The target was a DUF7352 domain-containing protein from Rhodococcus, possibly just one domain of the full protein. The binding site combined strand residues with neighbouring loops and offered a mix of charged, polar and hydrophobic side chains. The binder was a nanobody, numbered here sequentially along its chain rather than by an antibody scheme.

Target sequence: MHGPAAPVPAIHTSDYGIGDRAVRTRTIHRVNFEITDTVTVDLPTGARLLHVAPCRQHPDRRIDLWYECRVGVPARPHTLHVEGTGHPIVDDALYVGTVVASNGLVWHVYLDARLAQEVVLP

Starting nanobody: EVQLQESGGGLVQAGGSLRLSCAASGSIFDFSWMGWYRQAPGKQREVVAVILSSGSTNYVDSVKGRFTISRDNAKNTVYLQMNSLKPEDTAVYYCNVFRGKYGSSQEWGKGTLVTVSS

Predicted structure:
């Protein structure tokens, strides 16, 4: 896994002022999906997955996934697998997180590595 | 457009077993899962067990180790094997199909009564 490159503002000798000099090259987003065997979500190349939780609107049937990404990187489809406890997982799947839904069911979210584009796991 | 019919309910003594069946008609290729729910008198309907199209299962804690959900794709039927039944399992049991891929569409059966006596 490669970390993001350092932000690359054009740094000039005239970049001398005061105030907030922090470059903001990353942003946080959420995707939301139904609990199914296999689901497609759009994630930017290199996205860092942060957390999964029950969706507030439908906490028994949908999952929120938060991720951090670099500004301006386009999203591409990625495949997630959702499994109950004790079941075999797809080979080459990478663990993302576990959700306890509001109805008491427990779901484990995995990322299918075959099509993943440099995604960073939590 | 899926119609669900439960069967197999009845009266059983505590410690006994029952097997519920849910026969589906119509197209089931696109459902996200099938499952069993139950509603005891005066209580809200609650999930019992879910089986996904891949065969993956999930259970509420109160039935783990006692109940087993399974499916027979050739018969479009989902089963719930209930062992070590307790009076607290007394409820009307409903079969349900959820089609998350096409929105929040759900289809429910009419229910089958399970009564567990002490």
């Amino acid at each position: 896994m490669h970390g993001p490159a350092a932000p690359v503002p054009a740094i000039h000798t005239s970049d001398y002022g005061i105030g907030d000099r922090a470059v903001r090259t990353r942003t946080i987003h959420r995707v939301n999906f139904e609990i199914t065997d296999t689901v497609t979500v759009d994630l930017p190349t290199g996205a860092r997955l942060l957390h999964v939780a029950p969706c507030r609107q439908h906490p028994d049937r949908r999952i929120d996934l938060w991720y951090e990404c670099r500004v301006g990187v386009p999203a591409r489809p990625h495949t997630l697998h959702v499994e109950g406890t004790g079941h075999p997982i797809v080979d080459d799947a990478l663990y993302v997180g576990t959700v306890v839904a509001s109805n008491g069911l427990v779901w484990h979210v995995y990322l299918d590595a075959r099509l993943a584009q440099e995604v960073v796991l939590p | 457009e899926v119609q669900l019919q439960e069967s197999g309910g009845g009266l059983v003594q505590a410690g006994g077993s029952l097997r519920l069946s849910c026969a589906a008609s119509g197209s089931i290729f696109d459902f996200s899962w099938m499952g069993w729910y139950r509603q005891a008198p005066g209580k809200q309907r609650e999930v019992v067990a879910v089986i996904l199209s891949s065969g993956s299962t999930n259970y509420v804690d109160s039935v783990k180790g006692r109940f087993t959900i399974s499916r027979d794709n050739a018969k479009n039927t989902v089963y719930l094997q209930m062992n070590s039944l307790k009076p607290e399992d007394t409820a009307v049991y409903y079969c349900n199909v959820f089609r998350g891929k096409y929105g929040s569409s759900q289809e429910w059966g009419k229910g089958t009564l399970v009564t567990v006596s002490s």

At the start, the nanobody's CDR2 loop lay against the target's D37, E83, H87 and the stretch from L105 to W107. CDR1 touched the target's I35 and R61, and CDR3 its E34 and R61. From the framework, Y37 hydrogen-bonded to the target's R61, and V47 rested on its N103 and L105.

All structures and outcomes here came from computational predictions compared with one another, and none was measured. Each candidate was built on, and judged against, the best design so far, called the working design.

## Candidate 1: position 59

Changing Y to F at position 59 made no real difference to the calculation. Both rings only grazed the target's L105 from CDR2, so the lost hydroxyl had no evident interface role. The tyrosine stayed.

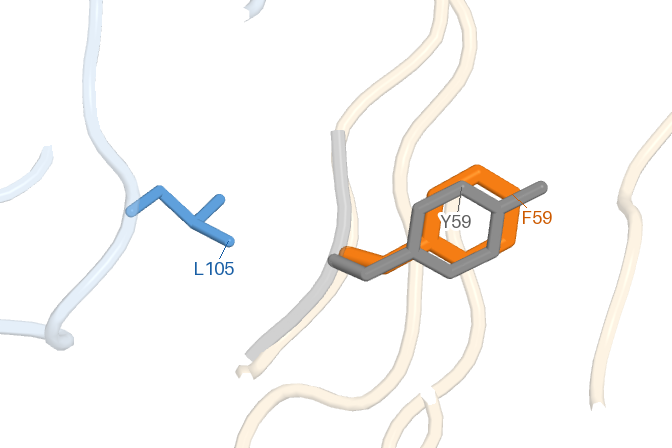
Y to F at position 59 beside the target's L105, with the old side chain in gray, the new one in orange and target residues in blue. Dashes in these pictures mark polar contacts in a single prediction; the discussion ignores those that don't recur across predictions.

## Candidate 2: position 98

F to A at position 98, in CDR3, was computed to be neutral and was not kept. The phenylalanine had leaned on the target's E34 and R61, whereas alanine hardly reached R61. New contacts may have compensated: the binder's Y102 met the target's E34 and R62, and its N58 met G84.

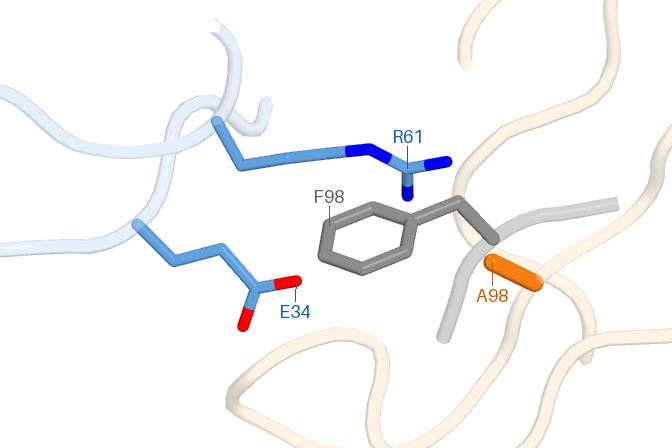
F to A at position 98, with the target's E34 and R61.

## Candidate 3: position 55

With G to R at position 55, predicted binding stayed about level. This CDR2 glycine had brushed the target's H87. Arginine also came near the acidic D37 and E83 but formed no salt bridge, and the mutation was dropped.

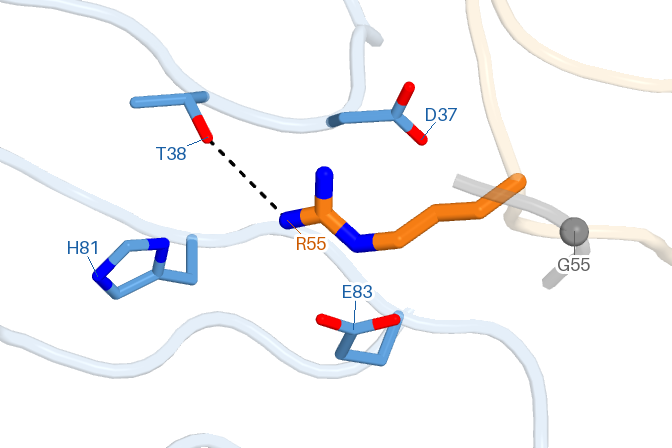
G to R at position 55, with the target's D37, T38, H81 and E83.

## Candidate 4: position 96

The calculation was indifferent to N to G at position 96. The CDR3 asparagine had only skimmed the target's R61, so there was little to lose. Although the binder's S32 gained a hydrogen bond to the target's E34, the working design stood.

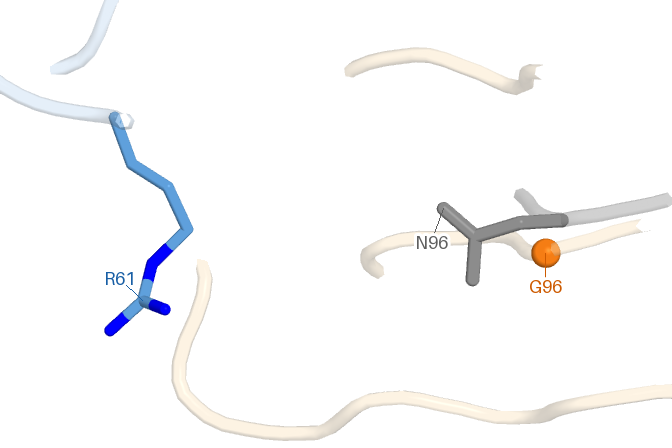
N to G at position 96, with the target's R61.

## Candidate 5: position 58

N to R at position 58 was predicted to bind worse. In CDR2, the asparagine had nestled against the target's L105 and W107 and hydrogen-bonded to the backbone of V106. A long, charged side chain may suit that hydrophobic patch poorly, but the variant could not be placed reliably, leaving the cause uncertain.

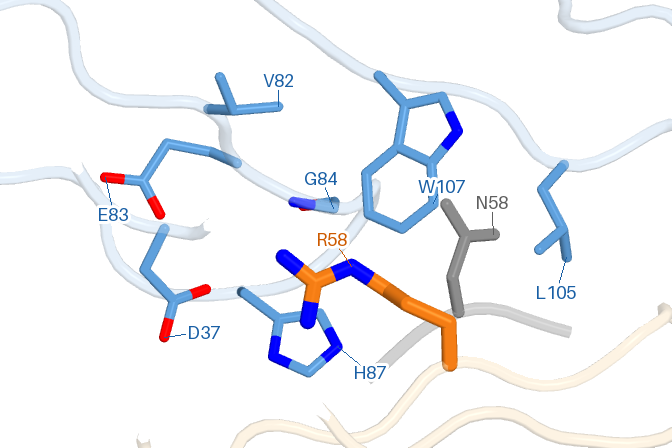
N to R at position 58, with target residues including L105 and W107.

## Candidate 6: position 103

G to I at position 103 was neither favored nor disfavored, and was set aside. The CDR3 glycine had been at the fringe of the target's E34, and isoleucine found no lasting contact. The binder's W33 also slipped off the target's R61, at no apparent cost.

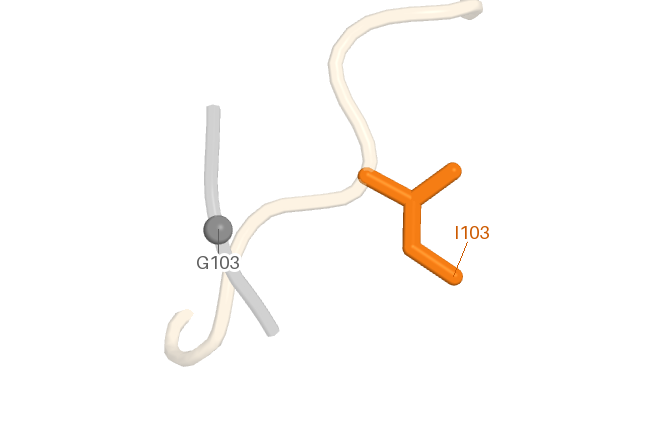
G to I at position 103, with the old binder laid onto the new pose and no target residue close enough to draw.

## Candidate 7: position 58

N to V at position 58 came out about even in the calculation. Valine kept none of the asparagine's contacts with the target's L105, V106 and W107, and the nanobody adopted a different pose. The tie therefore said little about valine in the original site, and asparagine remained.

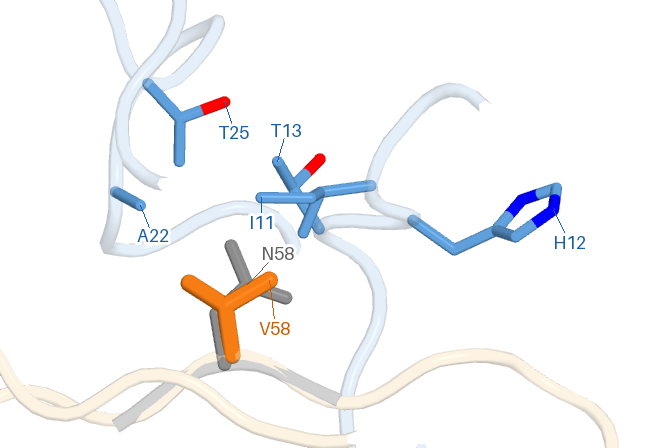
N to V at position 58, with the old binder laid onto the new pose and the target's I11, H12, T13, A22 and T25 drawn.

## Candidate 8: position 54

S to Q at position 54 was strongly favored by the calculation. Like serine, glutamine sat against the target's D37 and bonded to it through the backbone, but its longer side chain also reached T38 with a hydrogen bond.

More hydrogen bonds appeared around it, from the binder's S53 to the target's T36, from the G55 backbone to D37, and from S32 to E34. The extra reach probably helped seat CDR2 along this polar stretch. This candidate became the working design.

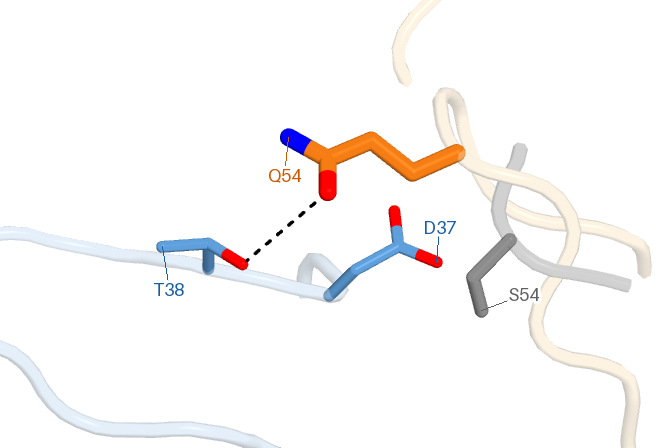
S to Q at position 54, with the target's D37 and T38.

## Candidate 9: position 55

G to K at position 55 was computed to be unfavorable and was discarded. The backbone hydrogen bond to the target's D37 survived, so the contacts did not explain the drop. Arginine had been tolerated here before Q54 arrived; perhaps the newly seated loop depended more on glycine's flexibility.

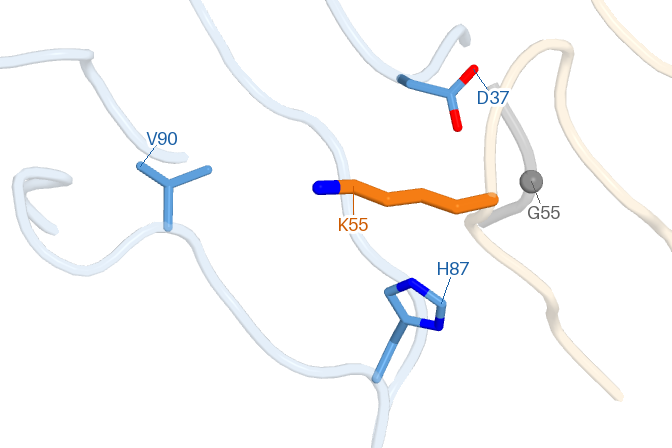
G to K at position 55, with the target's D37, H87 and V90.

## Candidate 10: position 56

S to F at position 56 was predicted to bind far worse. This CDR2 serine had been hydrogen-bonded to the target's D37, E83 and H87. A phenyl ring cannot make such bonds, a plausible reason for the loss, though the variant had no dependable pose to confirm it.

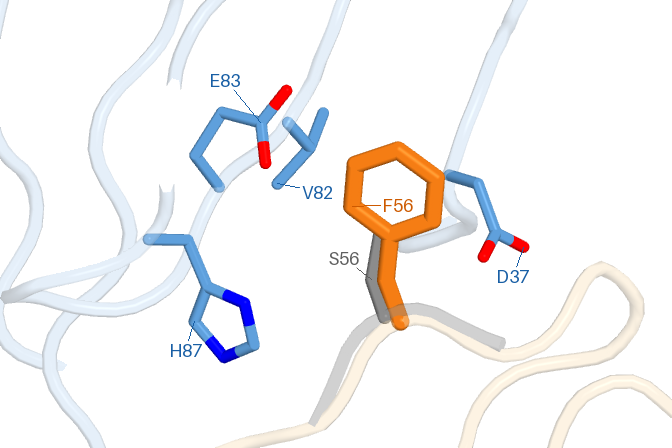
S to F at position 56, with the target's D37, V82, E83 and H87.

## Candidate 11: position 57

The calculation disfavored T to A at position 57. Either residue made only glancing contact with the target's G84 and H87. Next door, however, the binder's S56 lost side-chain hydrogen bonds to D37 and H87 and gained one to the G84 backbone. Threonine may have helped hold its CDR2 neighbour in position, and it was retained.

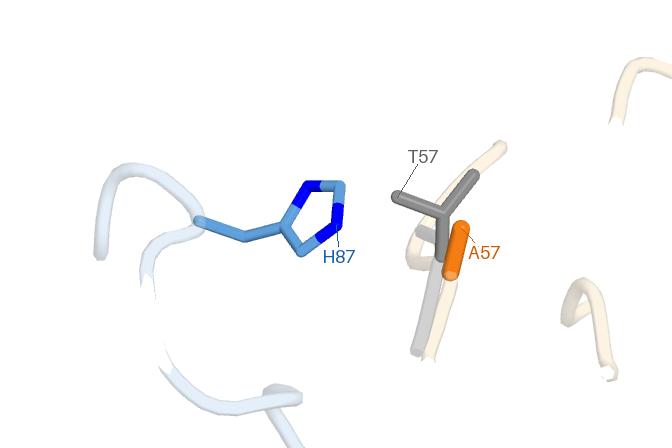
T to A at position 57, with the target's H87.

## Candidate 12: positions 58, 59 and 96

This candidate combined N to Q at position 58, Y to F at position 59 and N to G at position 96, and was computed to be highly unfavorable. Q58 preserved the contacts with the target's L105, V106 and W107 but no longer touched G84. F59 still grazed L105, and G96 lost a faint contact with R61.

Such small shifts hardly accounted for the outcome. The last two mutations had been neutral alone, which cast suspicion on Q58, but those tests predated Q54. None was carried forward.

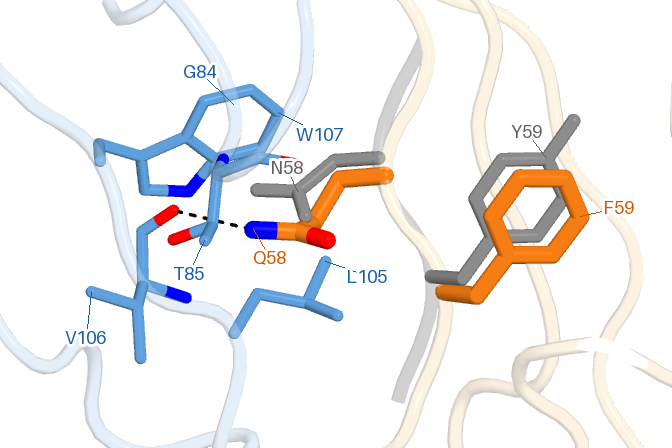
N to Q at position 58 and Y to F at position 59, with the target's G84, T85, L105, V106 and W107.

## Candidate 13: positions 33, 98 and 106

W to Q at position 33, F to Y at position 98 and Q to E at position 106 were together predicted to bind better. In CDR1, tryptophan had rested on the target's I35 and W107. Glutamine gave up W107 but fitted against I35 and R61, hydrogen-bonding to both backbones and to the arginine's side chain.

In CDR3, Y98 lay on the target's R61 as phenylalanine had, E106 turned a hydrogen bond with R61 into a salt bridge, and N96 gained a bond to it. Surrounding a positive charge with polar and acidic partners likely helped, although no single mutation could be credited. All three entered the working design.

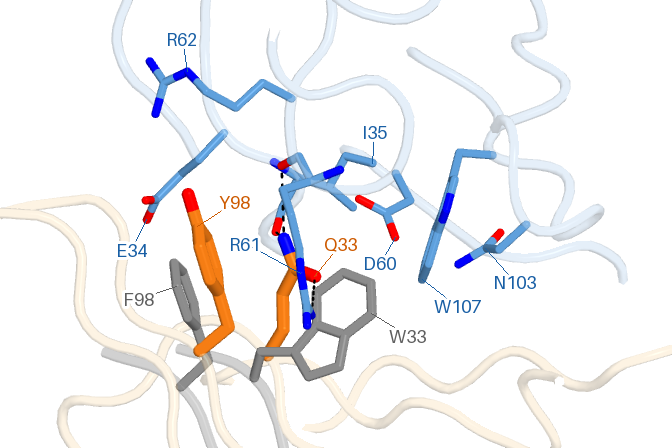
W to Q at position 33 and F to Y at position 98, with target residues including I35, R61 and W107.

## Candidate 14: positions 52, 56 and 106

L to R at position 52, S to R at position 56 and E to W at position 106 were heavily disfavored as a set. No trustworthy pose emerged. The candidate gave up the CDR2 leucine that had covered the target's I35, T36, D37 and W107, along with the serine's hydroxyl and the salt bridge to R61. Any of these losses could have mattered, and the working design stood.

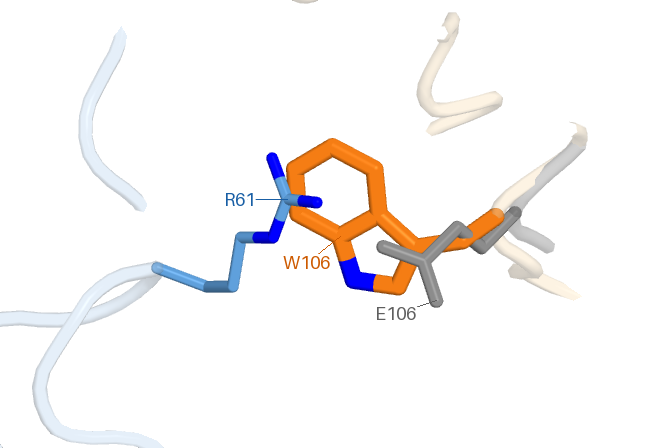
E to W at position 106 beside the target's R61, with the variant laid onto the earlier design's pose.

## Candidate 15: positions 52, 53 and 98

With L to A at position 52, S to L at position 53 and Y to K at position 98, predicted binding was much worse. A52 still met the target's T36 and D37 but fell short of the hydrophobic I35 and W107. L53 lost the serine's hydrogen bonds to T36 and D37.

K98 stayed against the target's R61, putting one positive side chain beside another. The binder's Q33 let go of R61, and its E106 sat near the like-charged D60. A few new contacts, including the binder's K101 with the target's E34, evidently did not compensate, and the set was rejected.

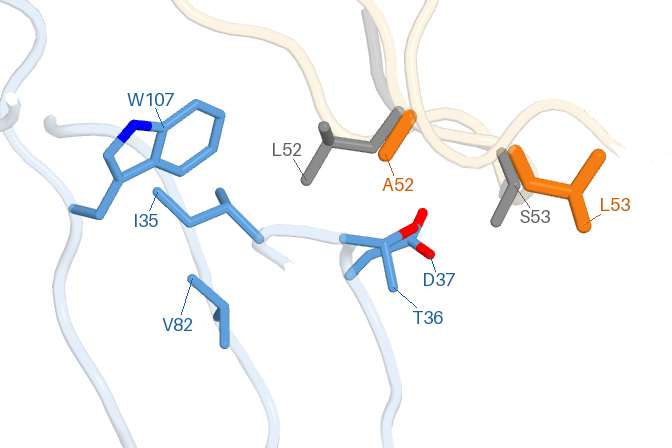
L to A at position 52 and S to L at position 53, with the target's I35, T36, D37, V82 and W107.

## Candidate 16: positions 50, 53 and 56

V to L at position 50, S to H at position 53 and S to R at position 56 left the calculation essentially unchanged. In CDR2, L50 covered the target's L105 and W107 as valine had, and H53 held T36 and D37 through backbone hydrogen bonds.

R56 traded the serine's side-chain bonds for a salt bridge with the target's E83, while the binder's T57 bonded to H87. Position 56 could thus take a large residue, at least in this company, perhaps because arginine still complemented the acidic surface. The mutations were not adopted.

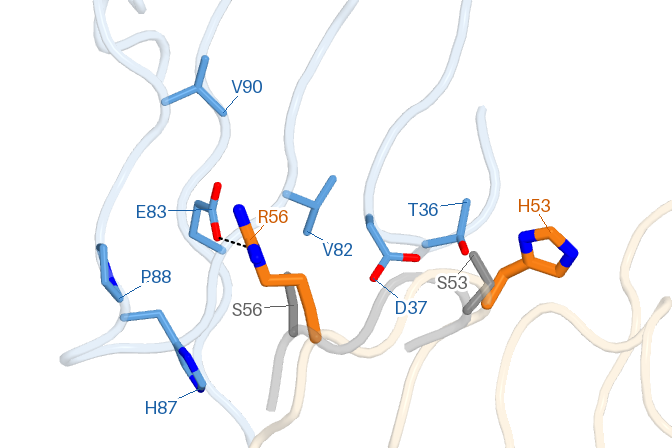
S to R at position 56 and S to H at position 53, with target residues including T36, D37, E83 and H87.

## Candidate 17: positions 32, 52 and 98

The calculation came down strongly against S to N at position 32, L to P at position 52 and Y to N at position 98. In CDR1, S32 had only skirted the target's E34 to T36, whereas L52 had lain against I35 and W107, and Y98 against R61. Proline may have distorted CDR2, but without a credible pose the blame could not be assigned. The set was dropped.

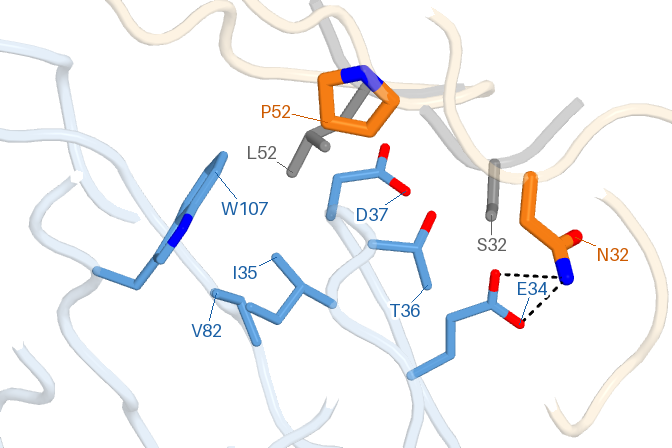
L to P at position 52 and S to N at position 32, with the target's E34 to D37, V82 and W107.

## Candidate 18: positions 52, 98 and 106

L to W at position 52, Y to Q at position 98 and E to Y at position 106 were predicted to bind far worse. The pose was again too uncertain to read. Tryptophan may have been too bulky for the leucine's place by the target's I35 and W107, while R61 lost both its aromatic neighbour and its acidic partner. The working design was unchanged.

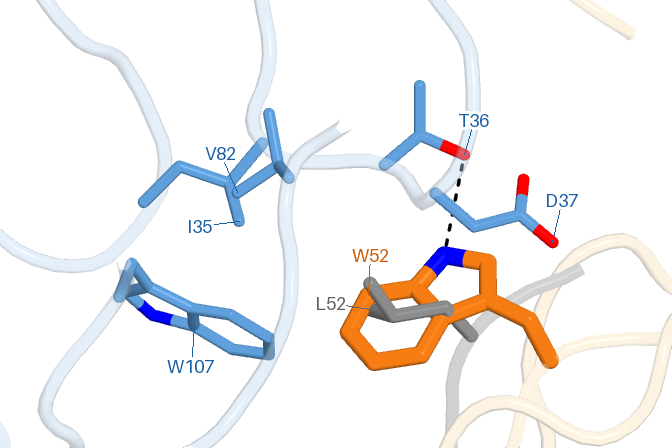
L to W at position 52, with the target's I35, T36, D37, V82 and W107.

## The final design

Candidate 13 was the best overall, carrying W to Q at position 33, S to Q at position 54, F to Y at position 98 and Q to E at position 106. It was predicted to bind far better than the starting nanobody, with moderate confidence in the modelled interface.

Final nanobody: EVQLQESGGGLVQAGGSLRLSCAASGSIFDFSQMGWYRQAPGKQREVVAVILSQGSTNYVDSVKGRFTISRDNAKNTVYLQMNSLKPEDTAVYYCNVYRGKYGSSEEWGKGTLVTVSS

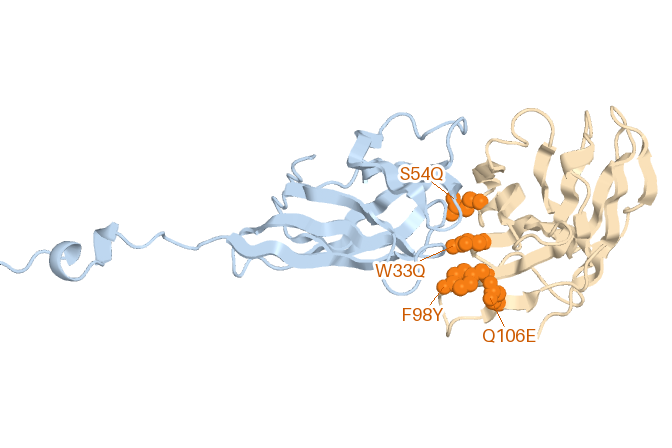
The final complex, with the target in pale blue, the binder in pale orange and the side chains that differ from the start as orange spheres.

## What this target wants

The predictions favored a CDR2 rich in hydrogen bonds along the target's T36, D37 and T38. Glutamine at binder position 54 gave the clearest single gain, flanked by S53 and G55. Position 56 suited a polar partner for the target's E83, either serine or, in one combination, arginine, with T57 alongside.

Against the target's I35, L105 and W107, the favored design used mid-sized hydrophobic residues, V47, V50 and L52, with N58 bonding to the backbone of V106. Around the target's R61, the calculation preferred the polar Q33, aromatic Y98 and acidic E106 as a group, supported by N96.

The predictions argued against lysine at binder position 55, phenylalanine at 56, alanine at 57 and probably longer side chains at 58. Every candidate that replaced L52 or removed the charge of E106 was strongly disfavored. Those always carried other mutations too, so keeping both residues was the cautious reading.